# Fitting a minibinder to a NodB homology domain

The target is a NodB homology domain-containing protein from Crocinitomicaceae, possibly a single domain of the full protein.

Target sequence: MRLYTFPKWLQKLYPGAIWEFSHHKKKTIYLTFDDGPNPEITHYILGLLEQFNAKGTFFCLGEQVEKHPDIYQEIQDRGHTIGNHSMTHPNGWFTSKKKYLSDIEEASKLIKSKLFRPPYGKISHPQFRALKKQGYHIIFWSVVSYDFDPALRKKDLIRKMKKLTHKGAVFVFHDNPKAVPVLKNELPKLMQFWKDEGYIFEAIPPK

Starting minibinder, 70 residues: MYRNLTPEEREELIEDLEGEMARTAEDIGFLRRYILDPDIDGESLRKAKEAYREAREELRYLYREYEAVR

In silico complex, binder last:
């Protein structure tokens, strides 16, 4: 089950980053979607969220916003939160500080948000400190779905996501073409389960 | 603690352990390179060394679990 959570030993490198939220009075979870917008799947997710009276958080790629500015606007018009997921999806562990920050700055010309999620969850400590100094809030996750991985067994995914559900959890999904089978076939079932368990779906507050 | 697993439950657990071991080994490799960076500051070095020790302990635990379940 640890494969589906953010590694505890890496969390020590990122004091003040966010893996989950606390809510004192309500069962709340946060659905987040990385790598969009994509016409293949983002429209479907928006419709699904509306069906469940849910708000989500979308960590968009600058490249995808350039290609699909209308979908990017629709996410915002429907009241979801936008975050920055860089311009080109660089791996911070293998990218110089200068190139990494420049990529994020290019994305920020299109994506007006101080919420940032590192691609792959991989960011060096100097990169992290620099982004915090620029006013970014670094958002990781409690649970990653691996919705993009075709090797994962369908019913094992649902069982694992259910087991890892807790108040204030941040779930990662990907509104990219690789995740389409999971998002269309499994996410509706998970959302019904969460609703039946008394969870509400809130967006991460914008920054 | 693994003696009553179905063949399917056993295979799932083996796959999960193999995935966790591979990710943990990758993280250890990164942390080791990071610790050896001549430009690392003292606070970052302390945190990285602590994380490195914890990741290595986790990998040893995962190996023991893997040997017990296969």
């Amino acid at each position: 089950m640890r494969l589906y959570t953010f590694p505890k030993w890496l969390q020590k490198l990122y004091p003040g980053a966010i893996w989950e939220f606390s809510h004192h009075k309500k069962k709340t979870i946060y659905l987040t979607f990385d790598d969009g917008p994509n016409p293949e799947i983002t429209h479907y997710i928006l419709g699904l969220l509306e069906q469940f009276n849910a708000k989500g958080t979308f960590f968009c790629l600058g490249e995808q916003v350039e290609k699909h500015p209308d979908i990017y606007q629709e996410i915002q018009d429907r009241g979801h939160t936008i975050g920055n997921h860089s311009m080109t999806h660089p791996n911070g562990w293998f990218t110089s500080k200068k190139k990494y920050l420049s990529d994020i700055e290019e994305a920020s010309k299109l994506i007006k948000s101080k919420l940032f999620r590192p691609p792959y969850g991989k960011i060096s400590h100097p990169q992290f400190r620099a982004l915090k100094k620029q006013g970014y809030h670094i958002i990781f996750w409690s649970v990653v779905s691996y919705d993009f991985d075709p090797a994962l067994r369908k019913k094992d995914l649902i069982r694992k996501m259910k087991k890892l559900t807790h108040k204030g959890a941040v779930f990662v999904f990907h509104d990219n073409p690789k995740a389409v089978p999971v998002l269309k076939n499994e996410l509706p079932k998970l959302m019904q389960f969460w609703k039946d368990e008394g969870y509400i779906f809130e967006a991460i507050p914008p920054k | 603690m693994y003696r009553n697993l179905t063949p399917e439950e056993r295979e799932e657990l083996i796959e999960d352990l193999e995935g966790e071991m591979a990710r943990t080994a990758e993280d250890i490799g990164f942390l080791r390179r990071y610790i050896l960076d001549p430009d690392i500051d003292g606070e970052s070095l302390r945190k990285a060394k602590e994380a490195y020790r914890e990741a290595r302990e986790e990998l040893r635990y995962l190996y023991r679990e893997y040997e017990a379940v296969r």

The site includes a largely hydrophobic stretch near the target's N-terminus (L3, F6, P7, W9, L10, L13), the aromatic pair W93 and F94, and a helix bearing H125, P126 and R129. The binder meets it with two helices. All structures and outcomes here are computed predictions, untested by experiment.

Each variant makes substitutions in the best binder so far, called the parent.

## 1. What does A48P do?

A48, in helix 2, only grazes target L13. Proline greatly reduces predicted binding. No reliable pose emerges, probably because proline lacks the backbone NH that a regular helix needs.

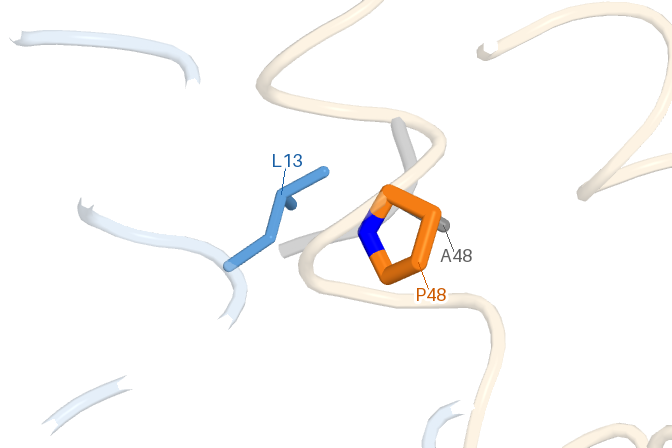
A48P beside target L13, with the old side chain gray, the new one orange and the target's residues blue. Dashes in these pictures mark polar contacts in a single prediction; a bond that most other predictions lack is treated as absent in the text.

## 2. How do T24W, F30V and K47F fare?

In helix 1, T24 rests on target W9 and F30 on target W93. In helix 2, K47 brushes target K12, L13 and P15. The combination is predicted to be very harmful and leaves the pose uncertain. A bulky tryptophan may crowd target W9, but no single cause is isolated.

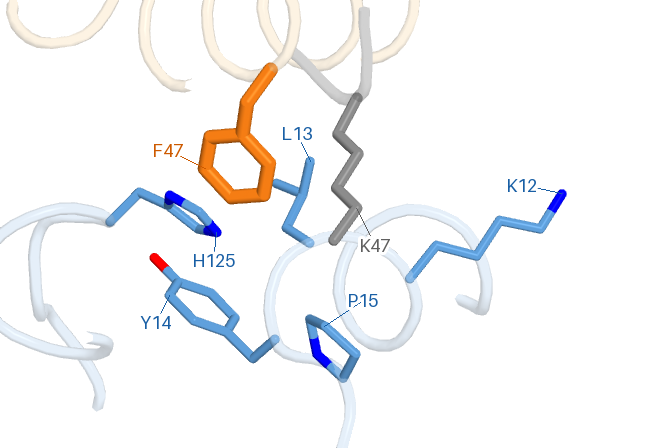
K47F with target K12, L13, Y14, P15 and H125.

## 3. What happens with D27T?

D27, in helix 1, hydrogen-bonds to target W9 and touches target L10. Predicted binding improves, making this the parent. T27 lies against target W9 and W93, and binder F30 and R33 gain contacts with target S124 and F94, respectively. A small neutral side chain likely suits these aromatic surroundings better than a carboxylate, which is costly to remove from water.

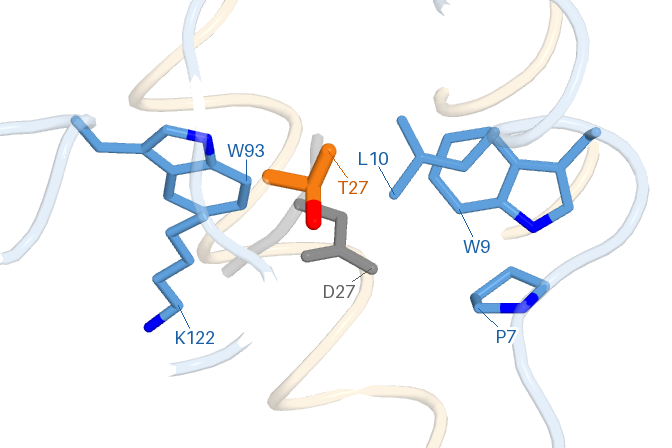
D27T among target P7, W9, L10, W93 and K122.

## 4. What about E20Q, Y34Q and A48T?

In helix 1, E20 forms a salt bridge with target R2 and a hydrogen bond to the backbone of target L3, while Y34 covers target S124, H125 and P126. A48 skims target L13. The trio is predicted to be helpful and is carried forward.

Q20 still touches target L3, while Q34 and T48 make only glancing contacts. Elsewhere, binder E18 and A22 reach target M1, and binder E12 pairs with target K163. The benefit may come from this shifted fit, since the substituted residues' own contacts do not explain it.

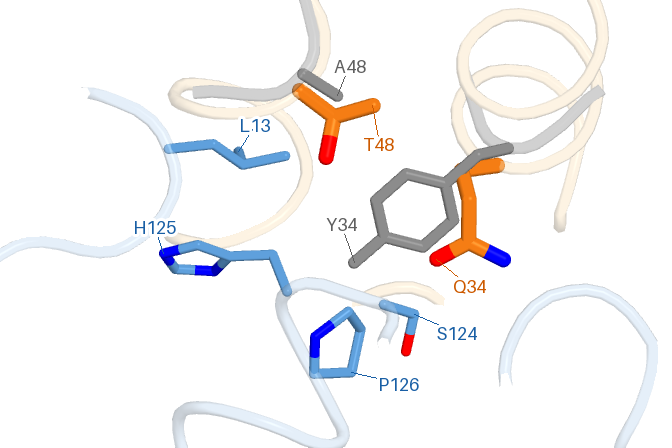
Y34Q and A48T near target L13, S124, H125 and P126.

## 5. Where do Q20M, F30E and K47F lead?

Q20 contacts target L3, F30 target W93 and S124, and K47 target H125. Predicted binding is reduced. F47 spreads across target L13, P15 and H125, but M20 makes little contact and E30 keeps only target W93. Binder S44 also loses its hydrogen bond to target H125. These losses may outweigh the added packing.

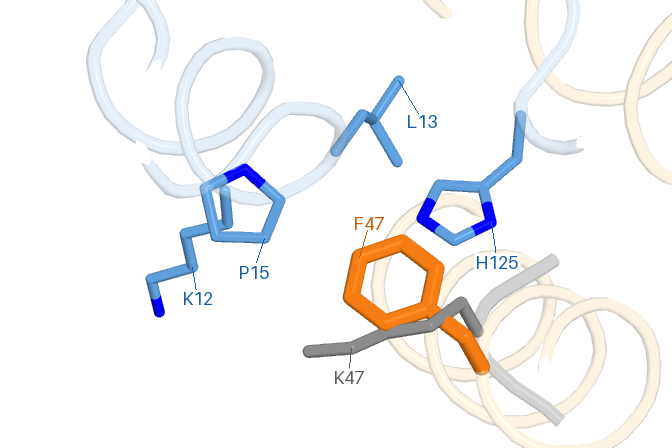
K47F with target K12, L13, P15 and H125.

## 6. What comes of R23Y, K47V and A51W?

R23, in helix 1, touches target L3. In helix 2, K47 meets target H125 and A51 target L13. The set is predicted to be harmful. V47 keeps its contact, Y23 adds target L10, and W51 adds target Y14 and H125. However, binder T27 leaves target W9 and binder E54 loses its salt bridge to target K12, suggesting that the added bulk disturbs the fit.

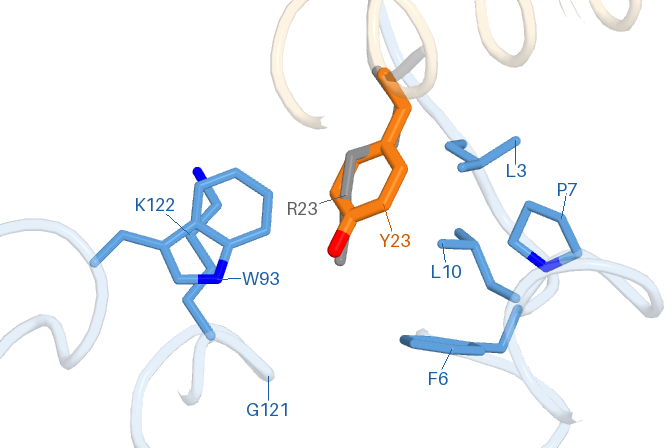
R23Y near target L3, F6, P7, L10 and W93.

## 7. How does the binder respond to F30E, R33E and S44N?

F30 sits against target W93 and S124, and nearby R33 against target F94. S44, in helix 2, hydrogen-bonds to target H125 and touches target P126. Predicted binding falls sharply, with no dependable pose. Placing two carboxylates by an aromatic patch could be costly, as could replacing the serine.

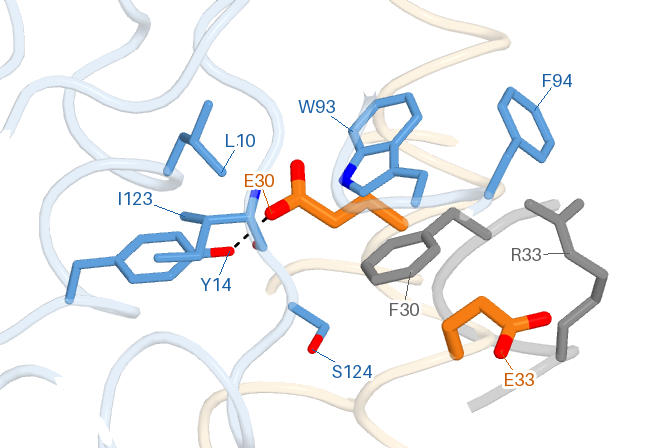
F30E and R33E near target W93, F94, I123 and S124.

## 8. What do Q34Y, I40F and S44L change?

Q34 and the loop residue I40 lightly touch target P126, while S44 nestles against target H125 and P126. This variant is predicted to be very harmful and cannot be placed with confidence. Three larger side chains may overfill this corner, and leucine cannot supply serine's side-chain hydrogen bond.

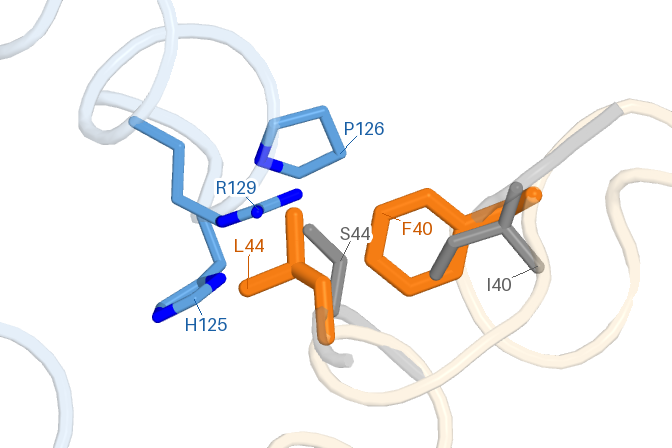
S44L and I40F, laid onto the parent's pose, beside target H125, P126 and R129.

## 9. What follows from R23F, K47F and E58D?

R23 leans on target L3, K47 on target H125, and E58, in helix 2, on target W9. Predicted binding is improved, and all three substitutions enter the parent.

F23 contacts target L3, F6, P7 and L10, a nonpolar cluster that plausibly suits a phenyl ring. F47 touches target P15 and H125, and the shorter D58 hydrogen-bonds to target W9. This variant alone cannot divide the credit.

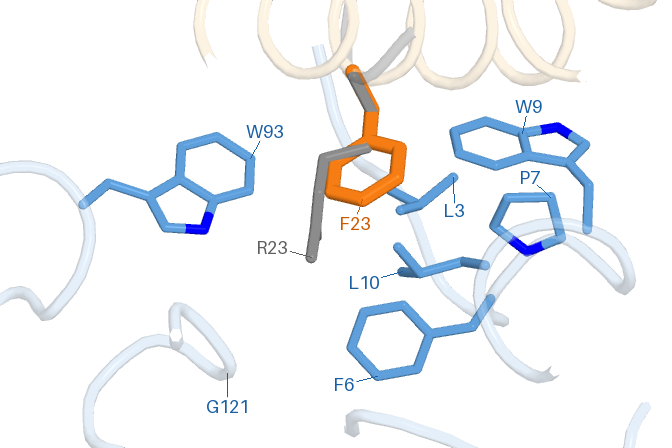
R23F among target L3, F6, P7, W9 and L10.

## 10. How do E26N, F30M and D41Y compare?

E26, in helix 1, touches target W93 and forms a salt bridge with target K122. The loop residue D41 pairs with target R129, and F30 meets target W93 and S124. The substitutions reduce predicted binding. M30 reaches target W93 and F94, but N26 makes scant contact and Y41 none that lasts. Losing both salt bridges is a likely contributor.

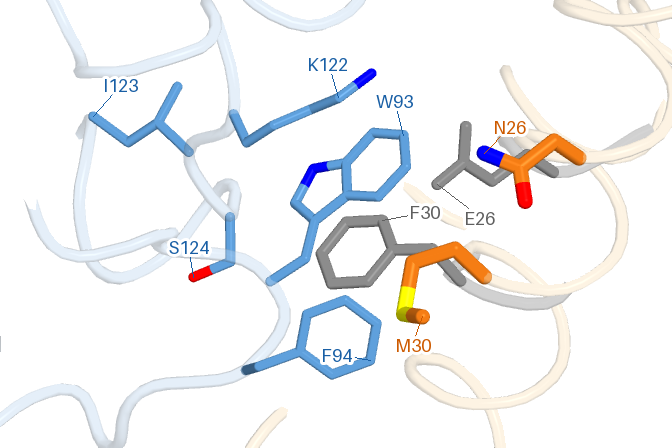
F30M and E26N with target W93, F94, K122, I123 and S124.

## 11. What does F23R do on its own?

F23 lies among target L3, F6, P7 and L10. Restoring arginine is predicted to be harmful. R23 hydrogen-bonds to target Y146 but keeps only L3 from that cluster, and binder T24 loses target W9. This isolates a contribution from phenylalanine, probably through its broader nonpolar packing.

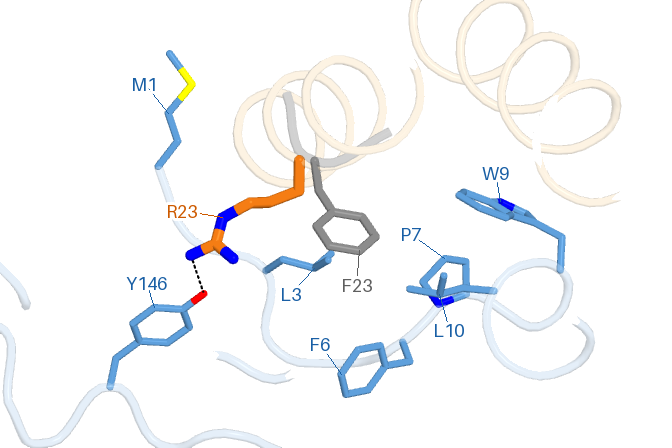
F23R with target L3, F6, P7, L10 and Y146.

## 12. What is the effect of S44P?

S44 hydrogen-bonds to target H125 and touches target P126. Predicted binding is greatly reduced. P44 contacts target H125 and R129 without that hydrogen bond, and binder D41 loses its salt bridge to target R129. Proline probably both removes a useful hydroxyl and reshapes the start of helix 2.

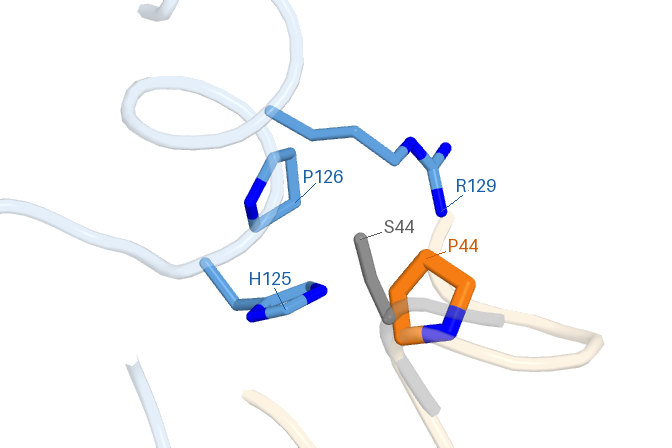
S44P beside target H125, P126 and R129.

## 13. How do F23M, L31F and A51P play out?

F23 occupies the target's nonpolar cluster. L31, in helix 1, grazes target L13, which binder A51 contacts more fully. Together the changes are predicted to be very harmful. F31 reaches target W9, L10 and L13, but M23 retains only target L3 and P51 makes faint contacts. Lost packing and a proline within helix 2 are both plausible causes.

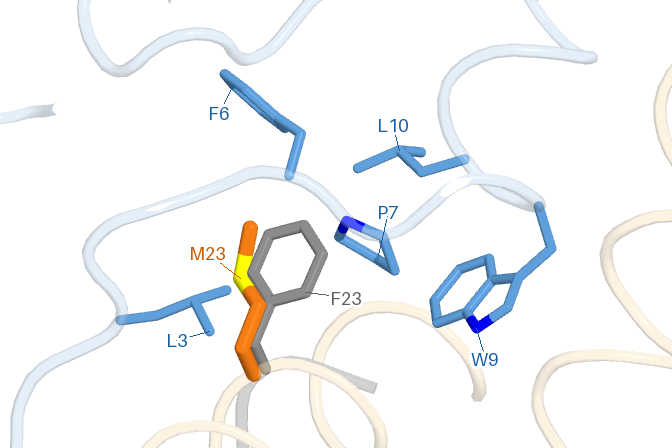
F23M among target L3, F6, P7, W9 and L10.

## 14. What about L31F, R33E and E54Y?

L31 brushes target L13, and R33 now only skims target W93 and F94. E54, in helix 2, touches target W9 and pairs with target K12. Predicted binding is essentially unchanged, so the parent stays. F31 meets target W9 and L13, Y54 lies against target W9 and K12, and E33 has no stable contact. New packing may offset the lost salt bridge.

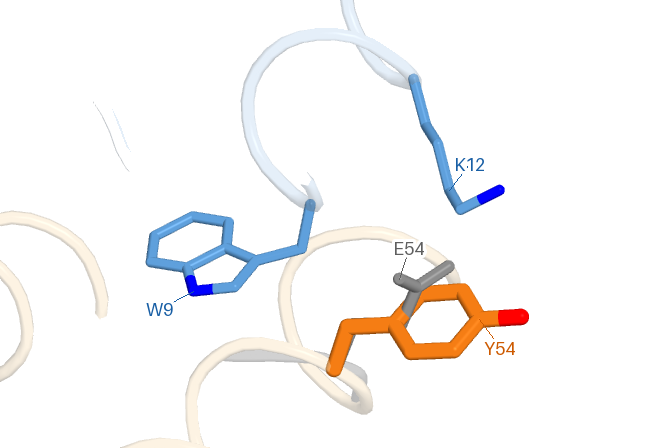
E54Y with target W9 and K12.

## 15. What happens with Q20A, T27D and F30E?

Along helix 1, Q20 meets target L3, T27 target W9 and W93, and F30 target W93 and S124. Predicted binding drops steeply, leaving no trustworthy pose. Acidic groups beside the target's tryptophans are a likely cause, consistent with the earlier gain from D27T, though the effects cannot be separated.

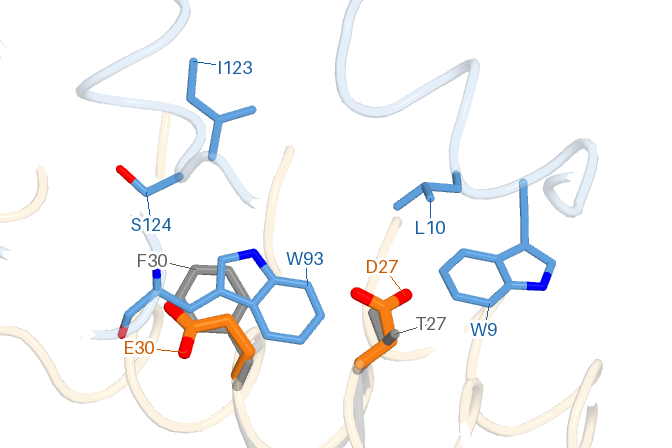
F30E and T27D, laid onto the parent's pose, near target W9, L10, W93, I123 and S124.

## 16. How does S44N fare alone?

S44 offers its hydroxyl to target H125 and rests against target P126. Asparagine reduces predicted binding. N44 touches both residues but hydrogen-bonds to target R129 instead, suggesting that serine's shorter reach suits this spot better.

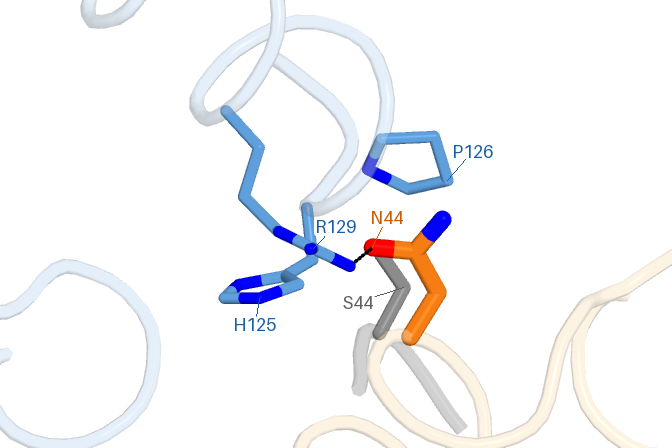
S44N beside target H125, P126 and R129.

## 17. What comes of E26T, L31K and D58Y?

E26 pairs with target K122, L31 grazes target L13, and D58 hydrogen-bonds to target W9. The combination is predicted to be very harmful. T26 touches target W93 but loses the salt bridge, K31 hydrogen-bonds to target Y14, and Y58 meets target P7 and W9. Binder T24 and T27 lose their tryptophan contacts, so helix 1 may have been displaced.

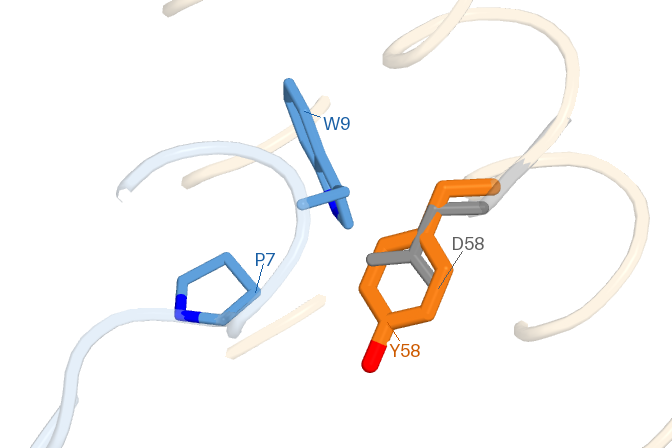
D58Y with target P7 and W9.

## What this target wants from a binder

The best design is variant 9, carrying E20Q, R23F, D27T, Y34Q, K47F, A48T and E58D. Its interface is confidently modelled, and predicted binding is greatly improved over the start.

Final sequence: MYRNLTPEEREELIEDLEGQMAFTAETIGFLRRQILDPDIDGESLRFTKEAYREAREDLRYLYREYEAVR

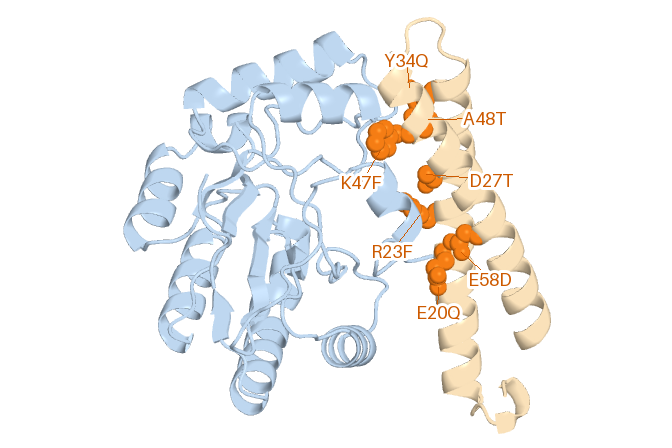
The final complex, with the target pale blue, the binder pale orange and side chains that differ from the start as orange spheres.

The predictions favor phenylalanine at binder position 23 against the target's nonpolar cluster, a small neutral threonine at 27 against target W9 and W93, and serine at 44 for a hydrogen bond to target H125. Single substitutions support all three.

Other preferences are less certain. Every variant replacing binder F30 fares worse, but each carries other changes. Binder T24, E54, A55 and D58 surround target W9, while F47 covers target P15 and H125. The binder's acidic residues appear well placed where they meet positive charges: E12 and D16 by target K160, E26 by target K122, and D41 and E43 by target R129.

The predictions argue against proline in helix 2, aspartate at 27 and larger side chains at 44. More tentatively, they disfavor glutamate at 30 and added bulk that pulls the binder's threonines away from the target's tryptophans.